User: Which surface of the TNT domain-containing protein from Burkholderiales does this antibody Fv cover?

Target: MAHCRNDPYAEERKAAEAAGWKKPDGSVWWPPNRGFQGDPVATELQPGQQLDRYGSERGTFMATAGTPYTDRALAPGTDKIALLNNYEVAKAITVKAGPAIPWFGEQGLGTQFETEKSVGELVATGCLLRK

Starting Fv: VH: EVKLEESGGGLVQPGGSMKLSCAASGFTIRLKSMDWVRQSPEKGLEWVAEISYDGKIRAIHYAESVKGRFTVSRDDSKSSVYLQMNSLRAEDTGIYYCSGDDFKYWGQGTLVTVSA VL: QVVLTQSPGIMSASPGEKVTITCSASSSLTNMYWFQQKPGTSPKLWIYSTSNLASGVPARFRGSGSGTSYSLTISRMEAEDAATYYCQQDLIYPLTFGGGTKLEIK

Computed backbone of the complex, before any changes:
């Protein structure tokens, strides 16, 4: 077999890579599907789960704490302009969970979580604890 | 030296439209949060819109009072942020500020007056 | 929506006096931001993450608080501190500002 698997995002990824991960207006060419490889699954995170995130608490995307940077498939330079913030689940929360699409020249496939409410709201309501 | 400069304000009739621009210099807006905030004597400071980055997506949020009428956008190649305002109302009157990098930088503001 | 109520709305202080401005939130928060604005100018970030002074802010300023109660304190009032001060939260959409406290020099 000439290739390992069918990847529904492969054509867009190739086009985005050829364009340097930028749209004609110079903005970032974000991955499709909100960055999920395949359909994410509703998952309940239990108290004690360790999570982290690059960036502000106004966002909704997190990872399992300690996920290697290359597995996250974040926009180039994210680790230079954003701090890595650590959190612990204090009350069970329902999230969408799934692997990250390989994108931005990174291998991806690390688990990413998308919350319904911002990280800041989850901290304010006691669902997440800042570490 | 960082500068944000708003433009495009002026007088407009109720129901009209207007597009504000915010040009940044000395600062790359790529991967940074950019916000519009307005100020009036009646309502004080009021957050209007955000266009930012949330890991995997461009994040866009609006105040409830402008949702459906205003559209925020950005052109990173021109270091610019825009606010398209439609169906304008008298209560939209105020000074509109462009603010960047989680409110670290502010422009001088541009006045929008919605009056018959 | 989180309502931020500042107190007092207007106050005066003599040079050298200690000044405290409060910001009460309708919901529990974990951070507060403060902005200084002088007439004819845009707001300036003054205090971030509750207690950190922005670049160039004099050391006589202090921020504190948690939960629903936050404050900005000036240990010794100076004439240049006369301005309007706004608190702001950015944790829960929509983002909101307090109504402002106008601080005047006696």
């Amino acid at each position: 077999m000439a290739h390992c698997r069918n990847d529904p995002y492969a054509e867009e990824r190739k086009a985005a890579e050829a364009a340097g991960w930028k749209k004609p207006d110079g903005s970032v060419w974000w991955p499709p599907n909100r960055g999920f490889q395949g359909d994410p699954v509703a998952t309940e995170l239990q108290p004690g789960q360790q999570l982290d995130r690059y960036g502000s608490e106004r966002g909704t995307f997190m990872a399992t704490a300690g996920t290697p940077y290359t597995d996250r498939a974040l926009a180039p330079g994210t680790d230079k302009i954003a701090l890595l913030n650590n959190y612990e689940v204090a009350k069970a929360i329902t999230v969408k969970a799934g692997p990250a699409i390989p994108w931005f020249g990174e291998q991806g496939l690390g688990t990413q979580f998308e919350t319904e409410k911002s990280v800041g709201e989850l901290v304010a309501t006691g669902c997440l604890l800042r570490k | 030296e960082v500068k944000l400069e708003e433009s495009g304000g002026g007088l407009v009739q109720p129901g009209g439209s207007m597009k504000l621009s915010c040009a940044a210099s000395g600062f790359t807006i790529r991967l940074k949060s950019m916000d519009w905030v307005r100020q009036s004597p009646e309502k004080g400071l009021e957050w209007v819109a955000e266009i930012s980055y949330d890991g995997k997506i461009r994040a866009i949020h609006y105040a409830e009072s402008v949702k459906g009428r205003f559209t925020v956008s950005r052109d990173d190649s021109k270091s610019s942020v825009y606010l398209q305002m439609n169906s304008l109302r008298a209560e939209d009157t105020g000074i509109y500020y462009c603010s960047g990098d989680d409110f670290k930088y502010w422009g001088q503001g541009t006045l929008v007056t919605v009056s018959a | 929506q989180v309502v931020l109520t500042q107190s007092p709305g207007i106050m005066s202080a003599s040079p050298g006096e200690k000044v405290t401005i409060t910001c009460s939130a309708s919901s529990s928060l974990t951070n507060m931001y403060w902005f200084q604005q002088k007439p004819g100018t845009s707001p300036k970030l003054w205090i971030y993450s509750t207690s950190n002074l922005a670049s160039g802010v004099p050391a006589r300023f202090r921020g504190s608080g948690s939960g629903t109660s936050y404050s900005l304190t000036i240990s010794r009032m100076e004439a240049e501190d006369a301005a309007t001060y706004y608190c702001q939260q950015d944790l829960i959409y929509p983002l909101t500002f307090g109504g402002g406290t106008k601080l005047e020099i006696k």

Advisor: It covers mostly loops, around W30, R58 and A75, along with strand residues such as F61 and helical residues including I81 and A124. Target residues have no prefix, while H: and L: mark the binder's heavy and light chains, each numbered sequentially. All structures and outcomes here are computed, with no experimental check. Each round mutates the template, the best design so far.

User: What does H:L31I+H:G55K+H:R58G+L:Y93W do?

Advisor: H:L31 lies against W30, A75 and I81, H:G55 grazes W30 and L74, H:R58 contacts S27 and W30, and L:Y93 rests on R58. The variant ranks far worse. H:K55 reaches A75 and T78 and L:W93 adds S118, but H:I31 keeps only I81 and H:G58 hardly meets W30. Uncovering W30 may contribute to the loss.

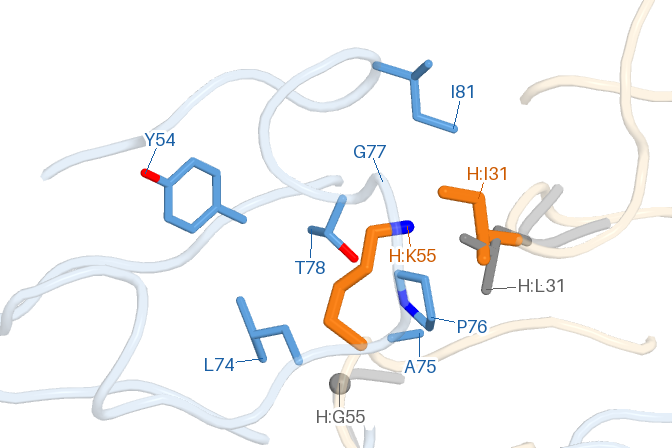
H:L31I+H:G55K near A75, T78 and I81, with old side chains gray, new ones orange and target residues blue. Throughout, dashed lines are the polar contacts of just the one model drawn; only those that persist from model to model count as bonds in the text.

User: And H:K56V+H:I57F+H:D102Y+L:L95W?

Advisor: H:K56 hydrogen-bonds to Q112 and the R72 and A73 backbones, and H:I57 touches R34 and F61. H:D102 forms a salt bridge with R58, which L:L95 flanks. This combination underperforms in silico. H:F57 and L:W95 keep their partners, but H:V56 loses the lysine's bonds, and R58 trades its bridges to H:D102 and H:D35 for one to L:D90. Those polar losses probably matter.

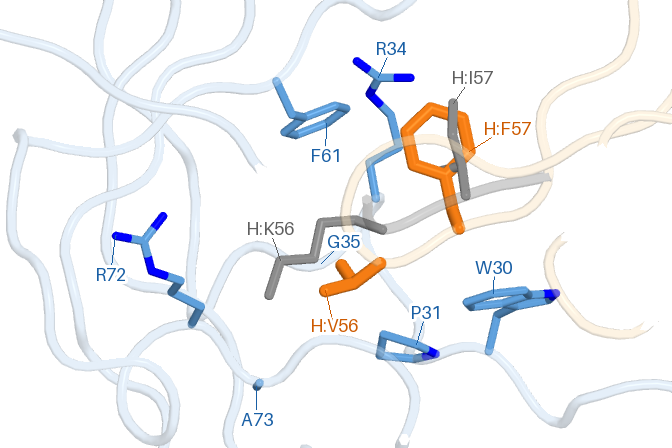
H:K56V+H:I57F beside R34, F61, R72 and A73.

User: How about H:E50S+H:G55Y?

Advisor: H:E50 pairs with the charge of R58, while H:G55 skims W30 and L74. The ranking is about level, so the template stays. H:S50 hydrogen-bonds to R58, and H:Y55 settles against R53, Y54, F61 and L74. The added packing may offset the lost salt bridge.

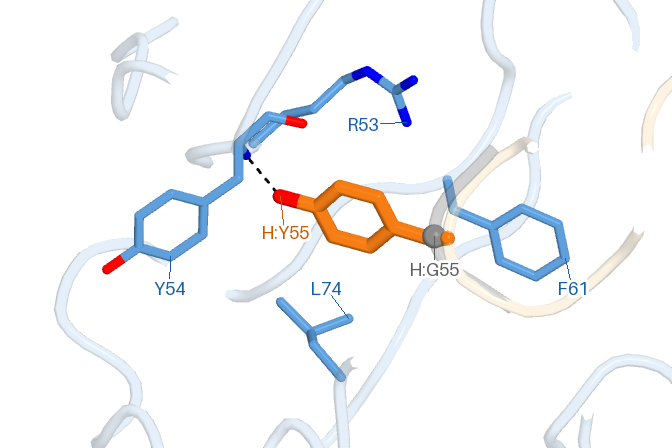
H:G55Y among R53, Y54, F61 and L74.

User: What happens with H:D35F+H:K56V+L:L91Y+L:Y93T?

Advisor: H:D35 and L:Y93 hold R58, H:K56 bonds to R72, A73 and Q112, and L:L91 meets S118 and G120. This is a far poorer predicted binder. Its placement is too uncertain to read contacts from, though swapping an acid for a bulky ring beside R58 is plausibly costly.

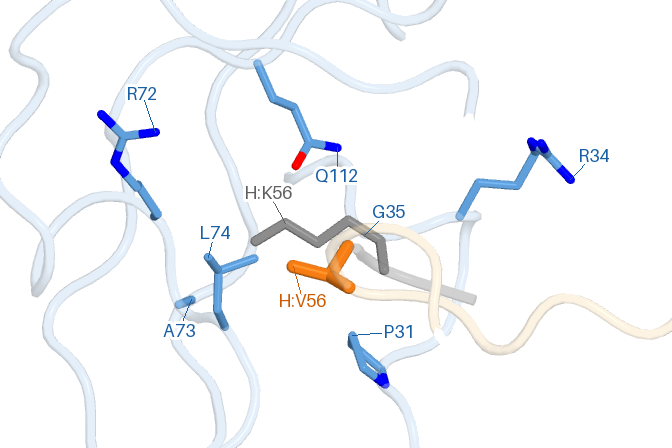
H:K56V with R72, A73 and Q112.

User: And H:S33G+H:G55L+H:K56F+L:N31G?

Advisor: H:S33 hydrogen-bonds to R58, H:K56 has its polar network, and H:G55 and L:N31 only brush the target. The change is computed to be strongly unfavorable. H:L55 and H:F56 both lean on F61 and L74, while neither glycine makes lasting contact. Hydrophobic bulk apparently fails to replace the lost hydrogen bonds.

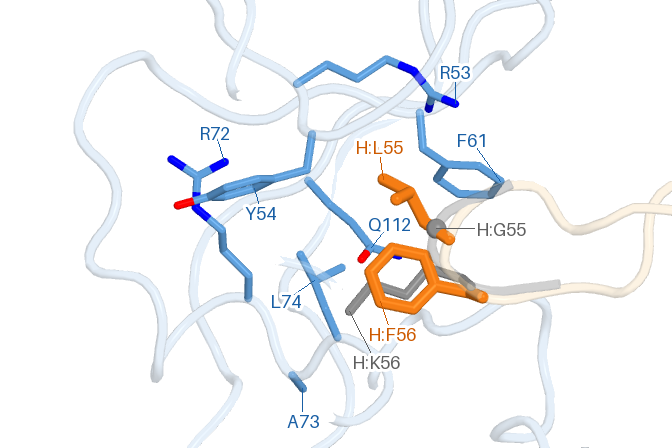
H:G55L+H:K56F near R53, F61, L74 and Q112.

User: What about H:R58E alone?

Advisor: H:R58 hydrogen-bonds to S27 and lies on W30. The mutant ranks better and becomes the template. H:E58 retains W30 but gains no partner, so contacts don't explain the result. Removing a positive charge may suit a site bearing R34, R53 and R58.

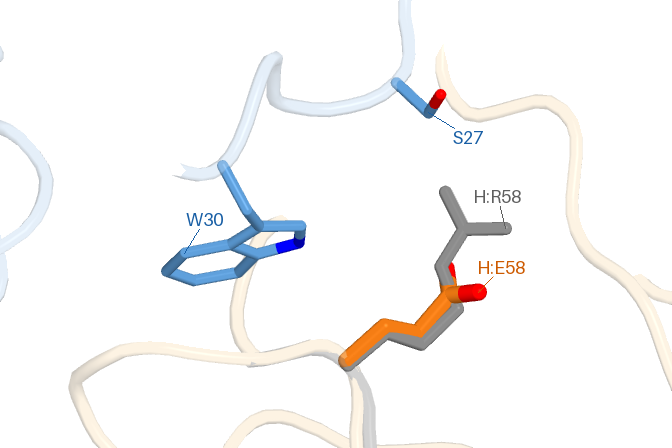
H:R58E beside S27 and W30.

User: How does H:K56D+L:T30M fare?

Advisor: H:K56 still bonds to R72, A73 and Q112, while L:T30 touches V123 and hydrogen-bonds to R130. The pair ranks far worse, and no reliable binding geometry emerges. Aspartate may be poorly suited to the backbone oxygens that presumably accept the lysine's hydrogen bonds, but its effect isn't isolated.

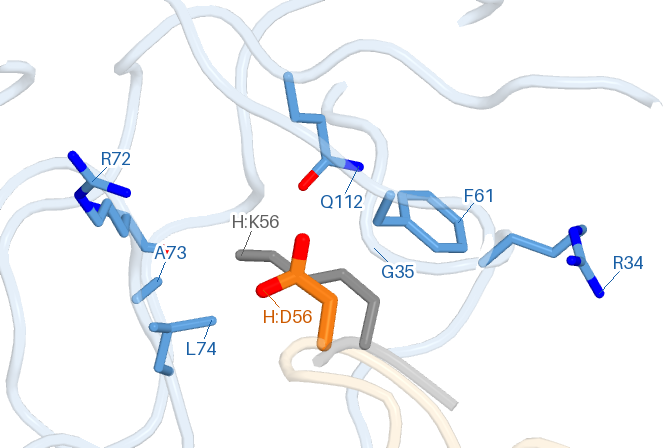
H:K56D with F61, R72, A73 and Q112.

User: And H:F103Y?

Advisor: H:F103 sits at the fringe of R58. The mutation is computed to be roughly neutral and isn't kept. H:Y103 is equally peripheral, which probably leaves its hydroxyl little to do.

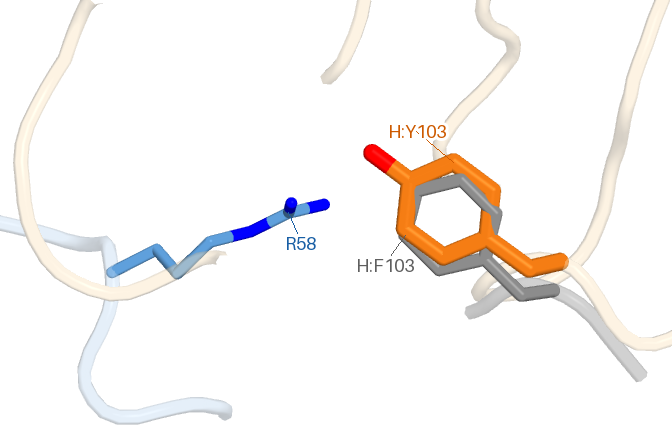
H:F103Y near the target's R58.

User: What comes of H:K56P+H:D102E?

Advisor: H:K56 contacts G35 and F61 besides making its hydrogen bonds, and H:D102 bridges to R58. The pair outperforms the template in silico and replaces it. H:P56 nestles against R34, G35 and F61, H:E102 only grazes S56 and R58, and H:D54 regains a bond to the F61 backbone that was lost with H:R58E. Proline may stiffen CDR-H2 enough to compensate for the lysine's bonds, although either mutation could be responsible.

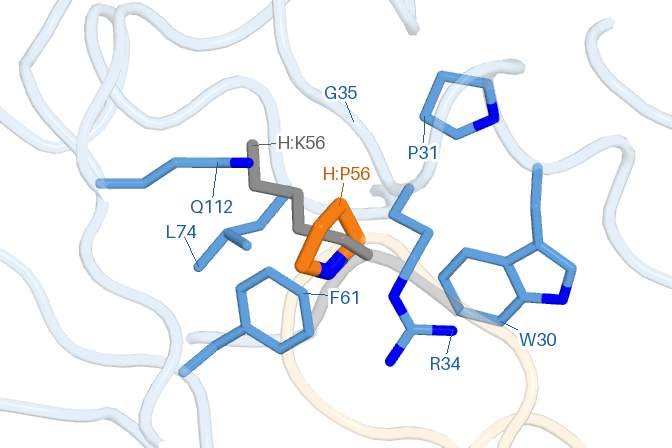
H:K56P beside R34, G35 and F61.

User: And H:E58P+L:T30S?

Advisor: H:E58 rests on W30, and L:T30 contacts A124 and R130. The variant ranks about the same, leaving the template unchanged. H:P58 keeps W30, while L:S30 adds V123 and a hydrogen bond to the G120 backbone. Both mutations may be neutral, or their effects may cancel.

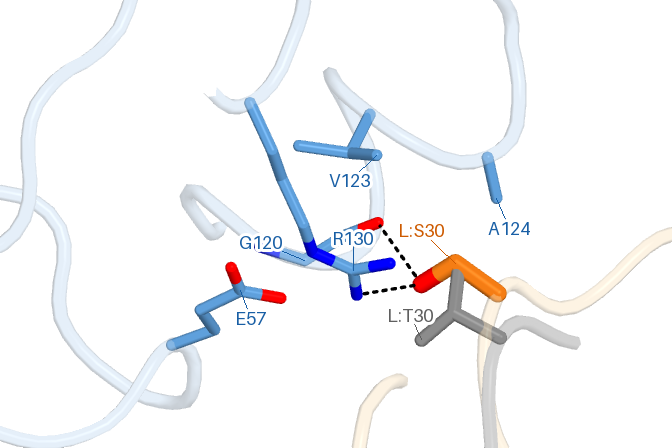
L:T30S near G120, V123, A124 and R130.

User: What does H:L31F+L:Y93F do?

Advisor: H:L31 spans W30, A75 and I81, and L:Y93 flanks R58. The result is a poorer predicted binder. L:F93 stays on R58, but H:F31 leaves W30 for P76 and G77, and heavy-chain framework contacts with D25 and S27 disappear. The ring may fit this patch less well than leucine.

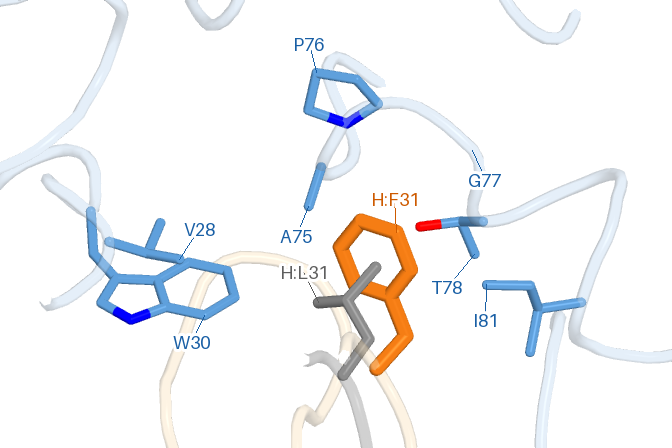
H:L31F among W30, A75, P76 and I81.

User: How about H:K32R+L:L29V+L:T30S+L:D90N?

Advisor: H:K32 touches I81, L:L29 has no stable target partner, L:T30 meets A124 and R130, and L:D90 lies against R58. This combination is computed to be favorable and becomes the template. H:R32 keeps I81, L:V29 brushes A124, and L:S30 again adds G120 and V123. L:N90 largely releases R58, which gains a salt bridge to H:D35 and packing from H:E50, while H:E102 bonds to S56. Better seating of R58 may help, but no single mutation can be credited.

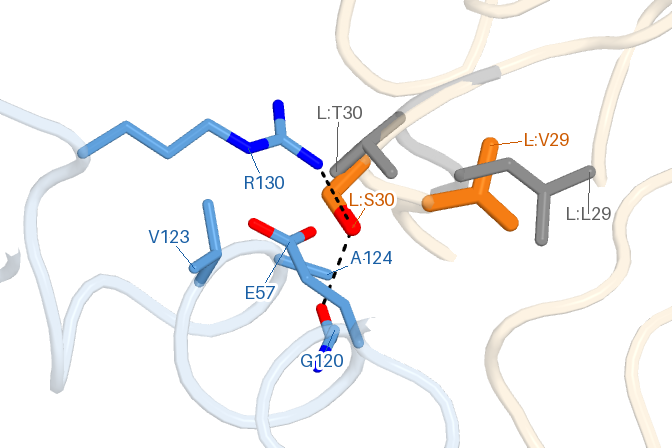
L:L29V+L:T30S beside G120, V123, A124 and R130.

User: And H:L31Y+H:I57L?

Advisor: H:L31 covers W30, A75 and I81, and H:I57 lies on R34 and F61. The pair underperforms in silico. H:L57 keeps both partners, but H:Y31 contacts only A75 and P76, and H:R30 loses its bond to the P76 backbone. As with phenylalanine, an aromatic ring seems to slip away from W30.

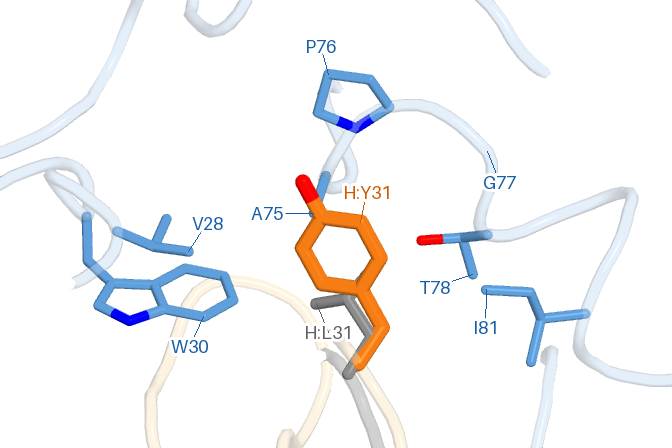
H:L31Y near W30, A75, P76 and I81.

User: What about H:D54E+H:F103Y?

Advisor: H:D54 forms a salt bridge with R53 and hydrogen bonds with T60 and the F61 backbone, whereas H:F103 scarcely reaches R58. The variant ranks worse. H:E54 retains only a contact with G59, and H:Y103 stays marginal. Since H:F103Y alone is neutral on an earlier template, glutamate's extra length is the likely cause.

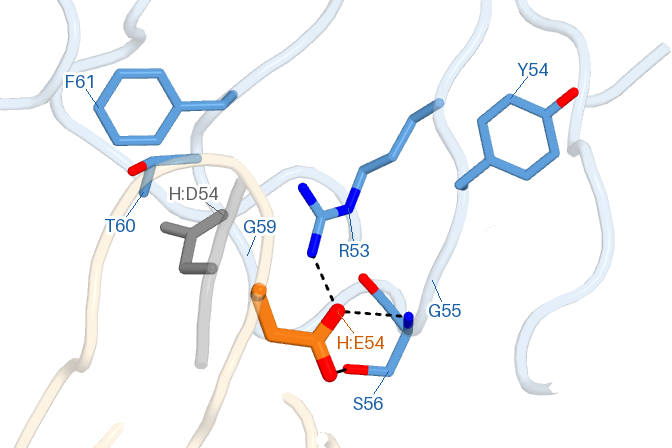
H:D54E with R53, G59, T60 and F61.

User: Which design is best overall?

Advisor: The one carrying H:K32R+H:K56P+H:R58E+H:D102E+L:L29V+L:T30S+L:D90N. It ranks far better than the start, with a confidently modelled interface.

Its sequence: VH: EVKLEESGGGLVQPGGSMKLSCAASGFTIRLRSMDWVRQSPEKGLEWVAEISYDGPIEAIHYAESVKGRFTVSRDDSKSSVYLQMNSLRAEDTGIYYCSGDEFKYWGQGTLVTVSA VL: QVVLTQSPGIMSASPGEKVTITCSASSSVSNMYWFQQKPGTSPKLWIYSTSNLASGVPARFRGSGSGTSYSLTISRMEAEDAATYYCQQNLIYPLTFGGGTKLEIK

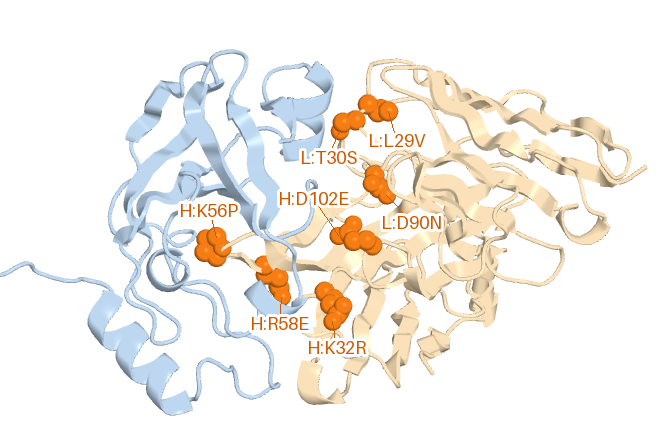
The final complex, with the target pale blue, the binder pale orange and side chains that differ from the start as orange spheres.

User: So what does this target want from a binder?

Advisor: The predictions favor an acidic cradle for the target's R58, made of H:D35, H:E50 and H:E102, with a hydrogen bond from H:S33 and packing from L:L91, L:Y93 and L:L95. They also favor the short acid H:D54 for R53 and T60, and the aliphatic H:L31 across W30, A75 and I81.

H:Y53 and H:E58 cover more of W30, where glutamate is preferred to arginine. H:P56 and H:I57 supply nonpolar contact with R34 and F61, and the small, polar L:S30 reaches G120 and R130, though that proline and serine are only assessed alongside other mutations.

On the evidence of combined mutations, the predictions argue against lengthening H:D54, replacing H:L31 with isoleucine or an aromatic, putting valine, phenylalanine or aspartate at H:56, and exchanging the acids around R58 for aromatic rings.